# A nanobody against LolB, side chain by side chain

## The starting interface

Our starting design was a nanobody of 118 residues, modelled against the strands and neighbouring loops of LolB, an outer-membrane lipoprotein from Plesiomonas. Every structure here was computed, and the effect of each edit was inferred from those predictions rather than measured.

The target sequence: MPKSIYLRLLPLTLVWLLSACVSTPTEPVGPAVSWSAHVQQLNDLSRFQARGTFAYLTPQRRQSARFFLQQKDAEHYQLLLLNPLGGTVLEISAAPGNITLKDNDGKTYQGVNADELVYRLTGMQIPVTNLRHWILGLPGDNDTYTLAGQRLATLQHVTPDGTWMMRYNSYDVNSNPVLPAAMELTQGDQRIKLKIDDWIL

The starting nanobody: QVQLVESGGGLVQPGGSLRLSCAASGFTFGDYLMQWVRQAPGKGPEWIAVIFADGDTERTDSTKGRFTISRDNAKNTLYLQMTSLKPEDTALYYCAKEEFLNDPDAYRGPGTQVTVSS

The predicted pose of the binder on its target:
């Protein structure tokens, strides 16, 4: 007399989650210092250098470059966009009230807003002014954010023209303080991926 | 002198597969973002995929899941693995290092033709 199996057929495997949690191998695990202590360390970084690659991505357009950012103090910085041979394609020099952009031909352009100059000459909507703080993992006064391991995980910046969203995908475990290494910035259908491979403090 | 040379194209039936290669020289290949671009007859260029030095990738939505970009930094070679090919994938395929603001140092190879037809 066949008995019904007492064991219910529970062959239901977990629904495959195609968007499994993506953790980067370089993200710090657990807190090293408190968030407030970390922010103080970041605010004390007036001088630094960063080297890396960015990709500007829209449905219609791809552009990328290597970059070198040198901040001398909170009001003076230089950003170089580099060709594959290490030569300068574009140079941005910033001082209080004076932004100068120099192109590959040595022609200069002046203004008061780096974002506008970059847009006029490249067609890329890049928030250069805010990125100087955001690449450190440091929110601005009006930014909202989330934390993971006492470091920024996400950041949101609202403007009249739209909302910028930053995701901090990994951190450079070799820097002190610990600084971001991989980041993705979005607004609407545009994305900017930033990869920093060298911090010099 | 920067040089990029594509290979691996050809005639293939719908549903087939091809692996494109791009041999690079004249720069430190492992330090730079690389990409694949295609141009179909009568159309403008379409980027396909990019790969960062650390191996992170981005792909165009129209080929997502069928085309995989990869690199071998030891061989200075970029790859595009194409599967489930369709007639609309017929195009000249280029590898490229970076195209930025009509940069005179931006480099593309001569391309390799992919033709998908029965």
């Amino acid at each position: 007399m066949p008995k019904s199996i007492y064991l219910r057929l529970l062959p239901l495997t977990l629904v495959w989650l195609l968007s499994a949690c993506v953790s980067t191998p370089t993200e710090p695990v657990g807190p090293a210092v408190s968030w407030s202590a970390h922010v103080q360390q970041l605010n004390d970084l007036s001088r630094f250098q960063a080297r890396g690659t960015f990709a500007y991505l829209t449905p219609q357009r791809r552009q990328s470059a290597r970059f070198f950012l040198q901040q001398k103090d909170a009001e003076h910085y230089q950003l170089l966009l580099l060709n594959p041979l290490g030569g300068t394609v574009l140079e941005i020099s910033a001082a209080p009230g004076n932004i100068t952009l120099k192109d590959n031909d040595g022609k200069t352009y002046q203004g008061v807003n780096a974002d506008e100059l970059v847009y006029r000459l490249t067609g890329m909507q890049i928030p250069v002014t805010n990125l100087r703080h955001w690449i450190l993992g440091l929110p601005g006064d009006n930014d909202t954010y989330t934390l993971a391991g006492q470091r920024l995980a996400t950041l949101q910046h609202v403007t009249p023209d739209g909302t910028w969203m930053m995701r901090y995908n990994s951190y450079d475990v070799n820097s002190n303080p610990v600084l971001p290494a991989a980041m993705e910035l979005t607004q609407g259908d545009q994305r900017i991926k930033l990869k920093i491979d060298d911090w010099i403090l | 002198q920067v040089q990029l040379v594509e290979s691996g194209g050809g005639l293939v039936q719908p549903g087939g597969s091809l692996r494109l290669s791009c041999a690079a020289s004249g720069f430190t290949f492992g330090d730079y973002l690389m990409q694949w671009v295609r141009q179909a007859p009568g159309k403008g260029p379409e980027w396909i995929a990019v790969i960062f030095a650390d191996g992170d990738t981005e792909r165009t939505d129209s080929t997502k899941g069928r085309f995989t970009i990869s690199r071998d930094n030891a061989k200075n070679t970029l790859y595009l693995q194409m599967t489930s090919l369709k007639p609309e994938d017929t195009a000249l395929y280029y590898c490229a290092k970076e195209e930025f603001l009509n940069d005179p140092d931006a480099y593309r190879g001569p391309g390799t033709q992919v033709t998908v037809s029965s």

Residues are numbered sequentially along each chain, without an antibody numbering scheme.

All three binding loops took part. In CDR1, the binder's Y32 lay against target R66 and P84, and its L33 against target T53 and S64. CDR2 brought F52 onto the strands and set an acidic cluster, D54, D56 and E58, opposite the target's basic R191, K193 and K195. The binder's W47 and V50 leaned on target R62. In CDR3, F100 reached a largely hydrophobic patch around target F54, L81 and M124, while its neighbour L101 rested on target T122.

## The proline loop and the basic patch

In the first round, D to L at position 31, in CDR1, was examined. Predicted binding was greatly enhanced, and the variant became the working design. The aspartate had only grazed target T53 and R66, whereas the leucine packed against P84 in a target loop. A proline ring offers a nonpolar surface, which plausibly suited leucine better than a charged group.

The whole pose also moved, so the gain may not have been purely local. Binder W47 picked up target P59, binder E98 reached target Q63, and binder F52 traded target T53 for L57. Meanwhile, binder Y32 lost its contact with target R66 and its hydrogen bond to the P84 backbone.

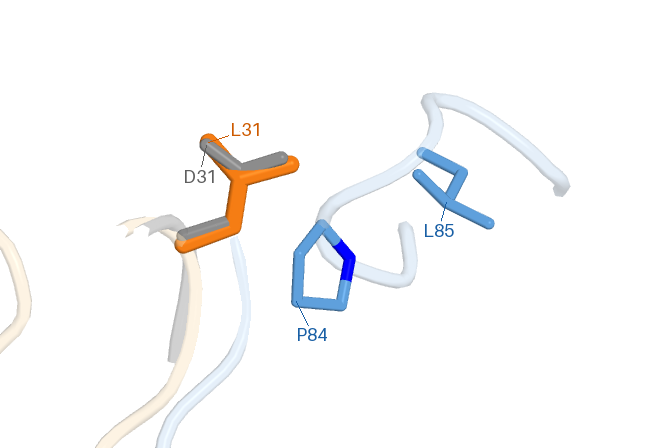
D to L at position 31 beside target P84 and L85, with the old binder laid onto the new pose, the old side chain gray, the new one orange and target residues blue. The close-ups each come from a single predicted structure, whose polar contacts are dashed; the text counts only contacts that most of the models share.

Next came the variant with D to G at position 56, in CDR2, and its predicted binding was far weaker than that of the working design. The aspartate had formed salt bridges with target K193 and K195. The glycine variant could not be placed reliably, so we have no new contacts to read. Losing the negative charge beside those lysines was a likely cause, though glycine may also have loosened the loop. D56 stayed.

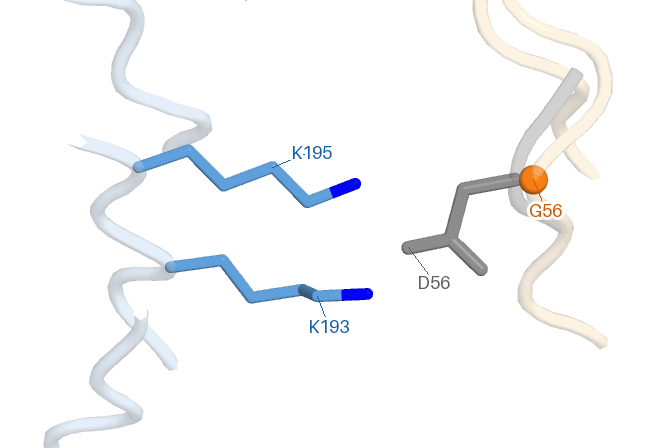
D to G at position 56, with the variant laid onto the earlier pose beside target K193 and K195.

E to F at position 58, when placed in the working design, shifted predicted binding sharply for the worse. This CDR2 glutamate had packed against target L57 and K193 and formed salt bridges with R191 and K193, despite the target's like-charged E184 nearby. Phenylalanine lay against target L57 and R191 but could not pair with a charge. Elsewhere, binder F52 moved from target L57 to K193, and binder F100 left target Q63. Packing apparently could not replace the salt bridges, and the edit was dropped.

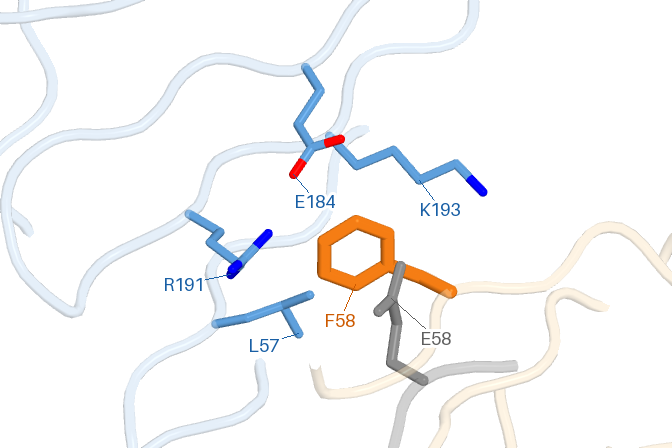
E to F at position 58, with target L57, E184, R191 and K193.

## The rim, the strands and the proline loop

The following round brought N to K at position 102, in CDR3: computed binding improved over the working design, and the lysine was carried forward. Asparagine and lysine alike only brushed target Q63, so the contacts did not explain the gain.

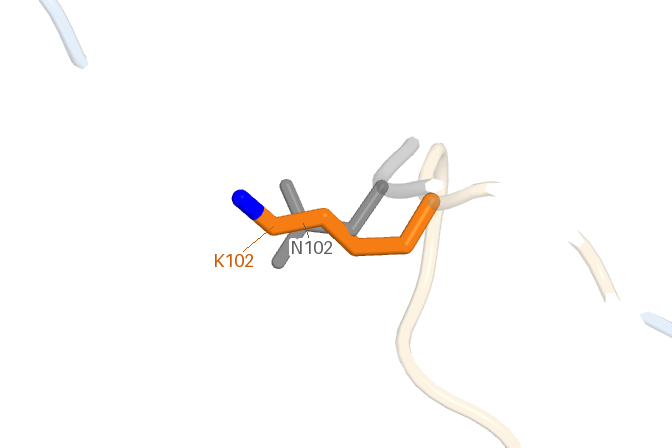
N to K at position 102, with no target residue close enough to be drawn.

With K102 in place, E to F at position 58 was examined again. Predicted binding was diminished, and the glutamate stayed. This time the ring touched target L57, E184, R191 and K193, and binder D56 gained packing against K193. So even with broad contact, and with the repulsion from E184 removed, phenylalanine fell short. In both backgrounds, the lost charge pairing seemed the best explanation.

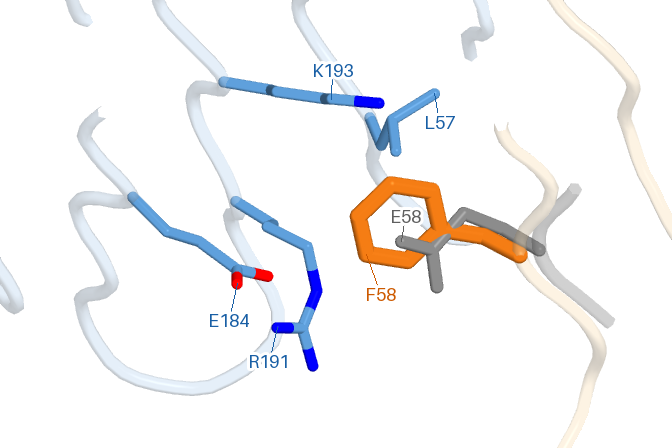
E to F at position 58 in the binder carrying K102, with target L57, E184, R191 and K193.

The variant assessed next carried L to I at position 31, and its modelled binding was on par with that of the working design. Leucine had touched target P84; isoleucine did too, and also reached L85. The site appeared to accept either aliphatic shape, with no evident reward for the added contact. L31 was retained.

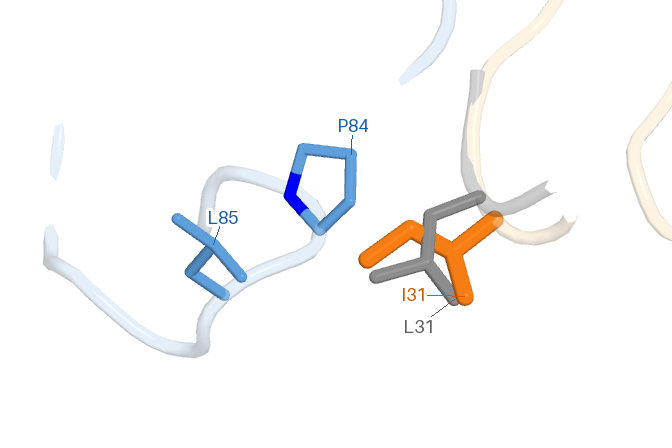
L to I at position 31, beside target P84 and L85.

## The hydrophobic patch and its neighbouring strand

F to W at position 100, once introduced into CDR3, shifted predicted binding favorably and joined the working design. By then the phenylalanine had been touching target F54, Q63, S64, A65, L81, V89 and M124. Tryptophan kept the nonpolar partners and gave up the polar Q63 and S64, while binder E98 gained a hydrogen bond to S64. The larger ring may have covered the hydrophobic surface more snugly, and the neighbouring hydrogen bond may have helped too.

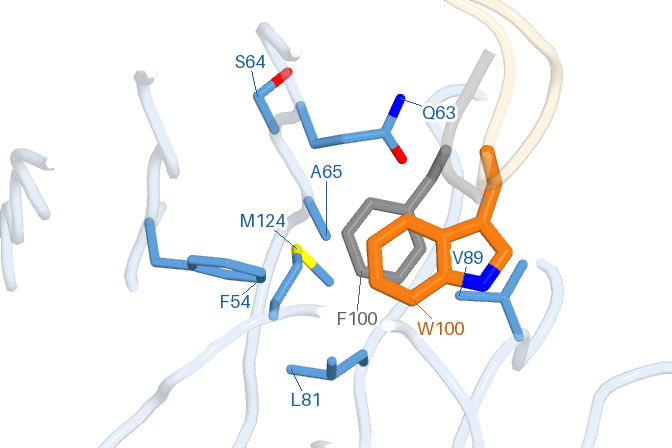
F to W at position 100, among target F54, Q63, S64, A65, L81, V89 and M124.

Then came E to D at position 98, in the same loop: predicted binding deteriorated steeply against the working design. Glutamate had packed against target Q63 and hydrogen bonded to the backbone and side chain of target S64. Aspartate kept only the backbone bond, while binder W100 picked up Q63. Notice that the charge was unchanged and the side chain merely a methylene shorter, which suggested that reach mattered here. E98 remained.

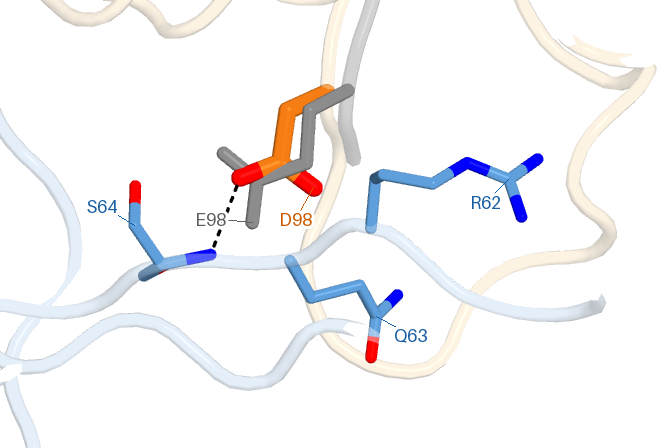
E to D at position 98, alongside target R62, Q63 and S64.

## The CDR1 contacts

In the next round, Y to V at position 32 was examined. Modelled binding was greatly diminished, so the tyrosine was kept. Either side chain touched target P84, and the contact changes lay elsewhere: binder L33 gained target R62, while binder L101 lost the hydrogen bond from its backbone to target Q63. The bulky tyrosine may therefore have helped hold CDR3 in position, something a small, branched valine could not do.

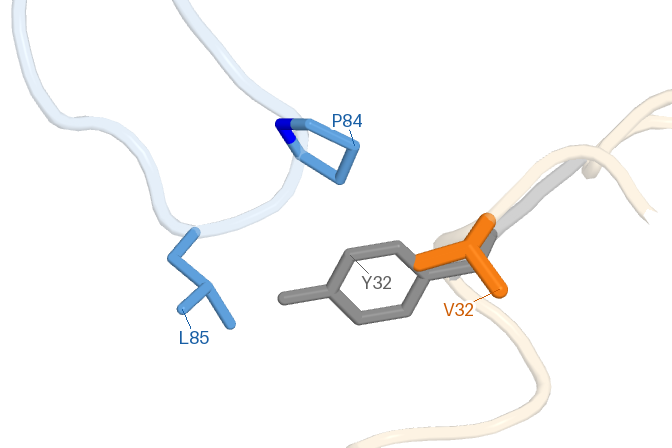
Y to V at position 32, beside target P84 and L85.

It was the variant with Q to Y at position 35 that followed, and its predicted binding was weaker than that of the working design. Glutamine had hydrogen bonded to target R62. Tyrosine only pressed against that arginine, and binder F52 lost touch with target L57. An amide oxygen readily accepts a hydrogen bond from arginine, whereas the long, rigid ring probably held its hydroxyl in an unsuitable place. Q35 stayed.

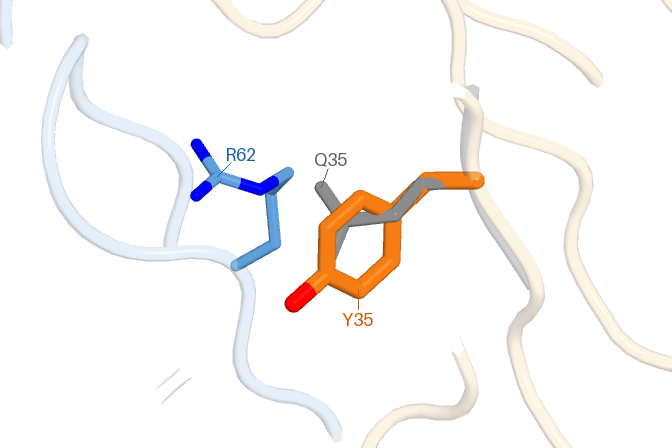
Q to Y at position 35, with target R62.

## Where CDR3 meets the helix

L to V at position 101, when made in the working design, shifted predicted binding strongly for the worse. Leucine had rested its side chain on T122 in a target helix while its backbone hydrogen bonded to target Q63. No dependable pose emerged for the valine variant. A shorter side chain that branches beside the backbone might have disturbed either role, but that remained conjecture. The edit was set aside.

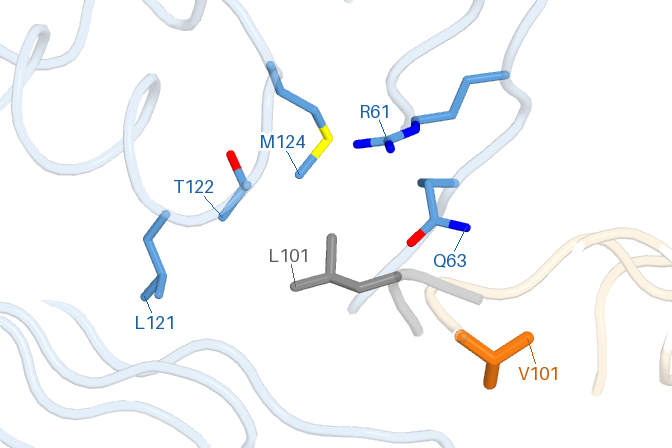
L to V at position 101, with the variant laid onto the earlier pose near target R61, Q63, L121, T122 and M124.

At the same site came L to T at position 101: computed binding declined relative to the working design, and leucine again stayed. Threonine held no stable contact with the target, losing the T122 packing and the Q63 hydrogen bond. Next door, binder W100 left target L81, touched Q63 and hydrogen bonded to the S64 backbone. Threonine and valine share a short, branched shape but differ in polarity, so together they suggested that leucine's length and shape counted, beyond hydrophobicity alone.

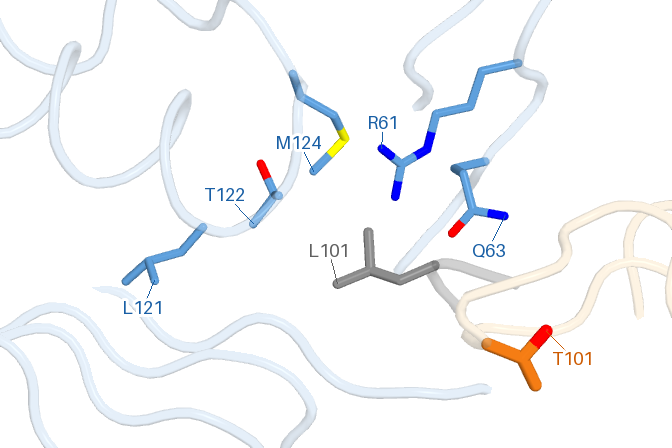
L to T at position 101, near target R61, Q63, L121, T122 and M124.

## CDR2 and CDR1 across the strands

Over in CDR2, F to L at position 52 was examined. Predicted binding was enhanced, and the leucine entered the working design. Phenylalanine had covered target A55 and L57, while leucine touched only A55. Around it, however, binder V50 reached L57, and binder L33 and Q35 packed against target R62, although binder E98 stopped packing against target Q63. The smaller side chain may have let its neighbours settle closer to the strands.

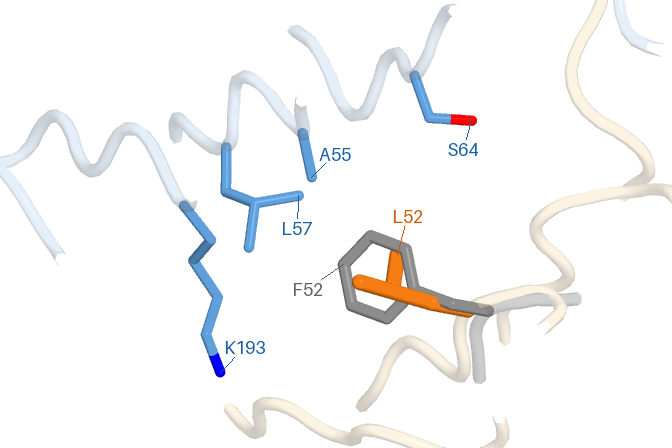
F to L at position 52, with target A55, L57, S64 and K193.

The next variant carried Y to M at position 32, and its expected binding was far weaker than that of the working design. Methionine still touched target P84, but the backbone of binder L101 again lost its hydrogen bond to target Q63. Binder W100 also left target L81 and bonded to the S64 backbone. That valine and methionine cost the same CDR3 hydrogen bond strengthened the idea that tyrosine supported that loop. Y32 was kept.

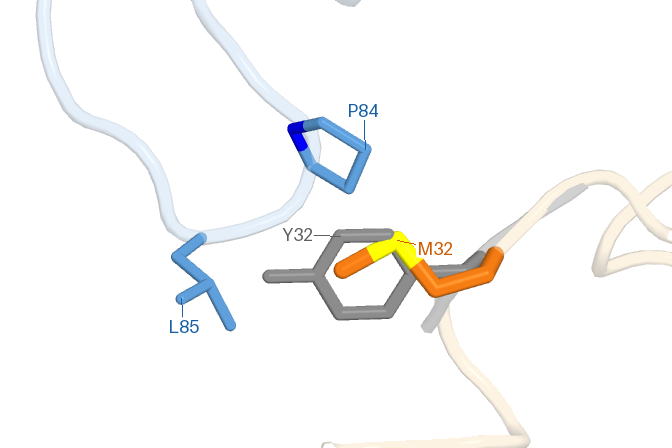
Y to M at position 32, beside target P84 and L85.

L to Q at position 33, placed in CDR1 of the working design, lowered predicted binding by a wide margin and was not carried forward. Leucine had packed against target R62 and S64. Glutamine instead hydrogen bonded to the R62 backbone and to S64. Why would new hydrogen bonds not help? An amide must shed water to make them, and here they probably did not repay that cost along with the lost packing.

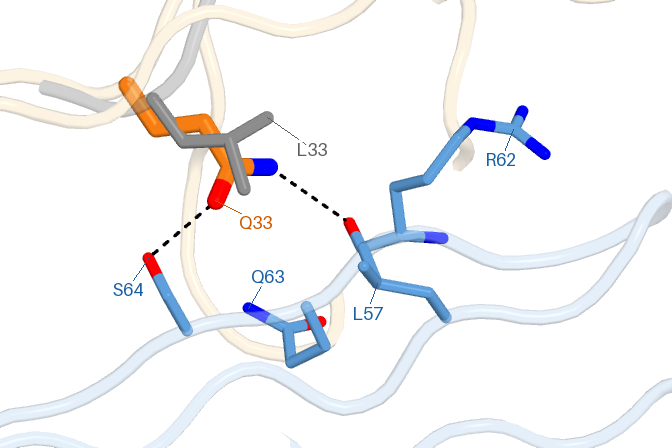
L to Q at position 33, with target L57, R62, Q63 and S64.

## The interface as a whole

The best design overall carried D to L at position 31, F to L at position 52, F to W at position 100 and N to K at position 102. Its predicted binding was far better than that of the start, and its interface was modelled with confidence.

The final sequence: QVQLVESGGGLVQPGGSLRLSCAASGFTFGLYLMQWVRQAPGKGPEWIAVILADGDTERTDSTKGRFTISRDNAKNTLYLQMTSLKPEDTALYYCAKEEWLKDPDAYRGPGTQVTVSS

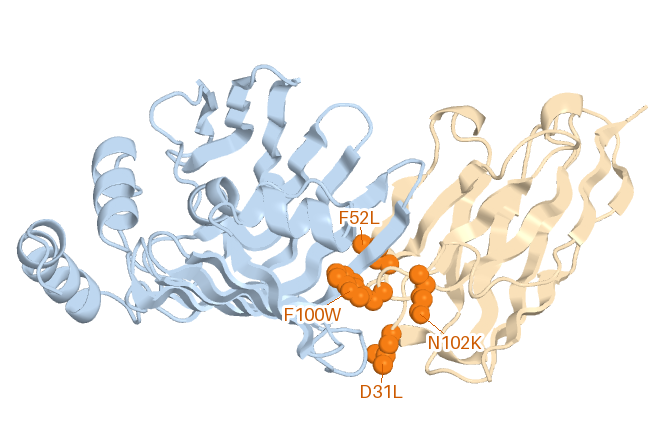
The whole final complex, with the target pale blue, the binder pale orange and the side chains that differ from the start as orange spheres.

So what did this target want from a binder? Opposite its basic R191, K193 and K195, the predictions favored the acidic D56 and E58; binder D54 also paired there but was never varied. For the hydrophobic patch around target L81, V89 and M124, they favored tryptophan at binder position 100, with leucine at 101 reaching the helix. Along the target strand from R62 to S64, they favored hydrogen bonds from binder Q35 and E98 beside nonpolar packing from L33. At target P84, they favored leucine or isoleucine at binder position 31 and tyrosine at 32. They also preferred leucine to phenylalanine at 52 and, for unclear reasons, lysine to asparagine at 102.

The predictions argued against removing the binder's charges at 56 and 58, shortening its side chains at 98 or 101, giving up the ring at 32, or putting tyrosine at 35 or glutamine at 33. Across this surface, they favored side chains whose charge and reach matched their partners over those that simply touched more of the target.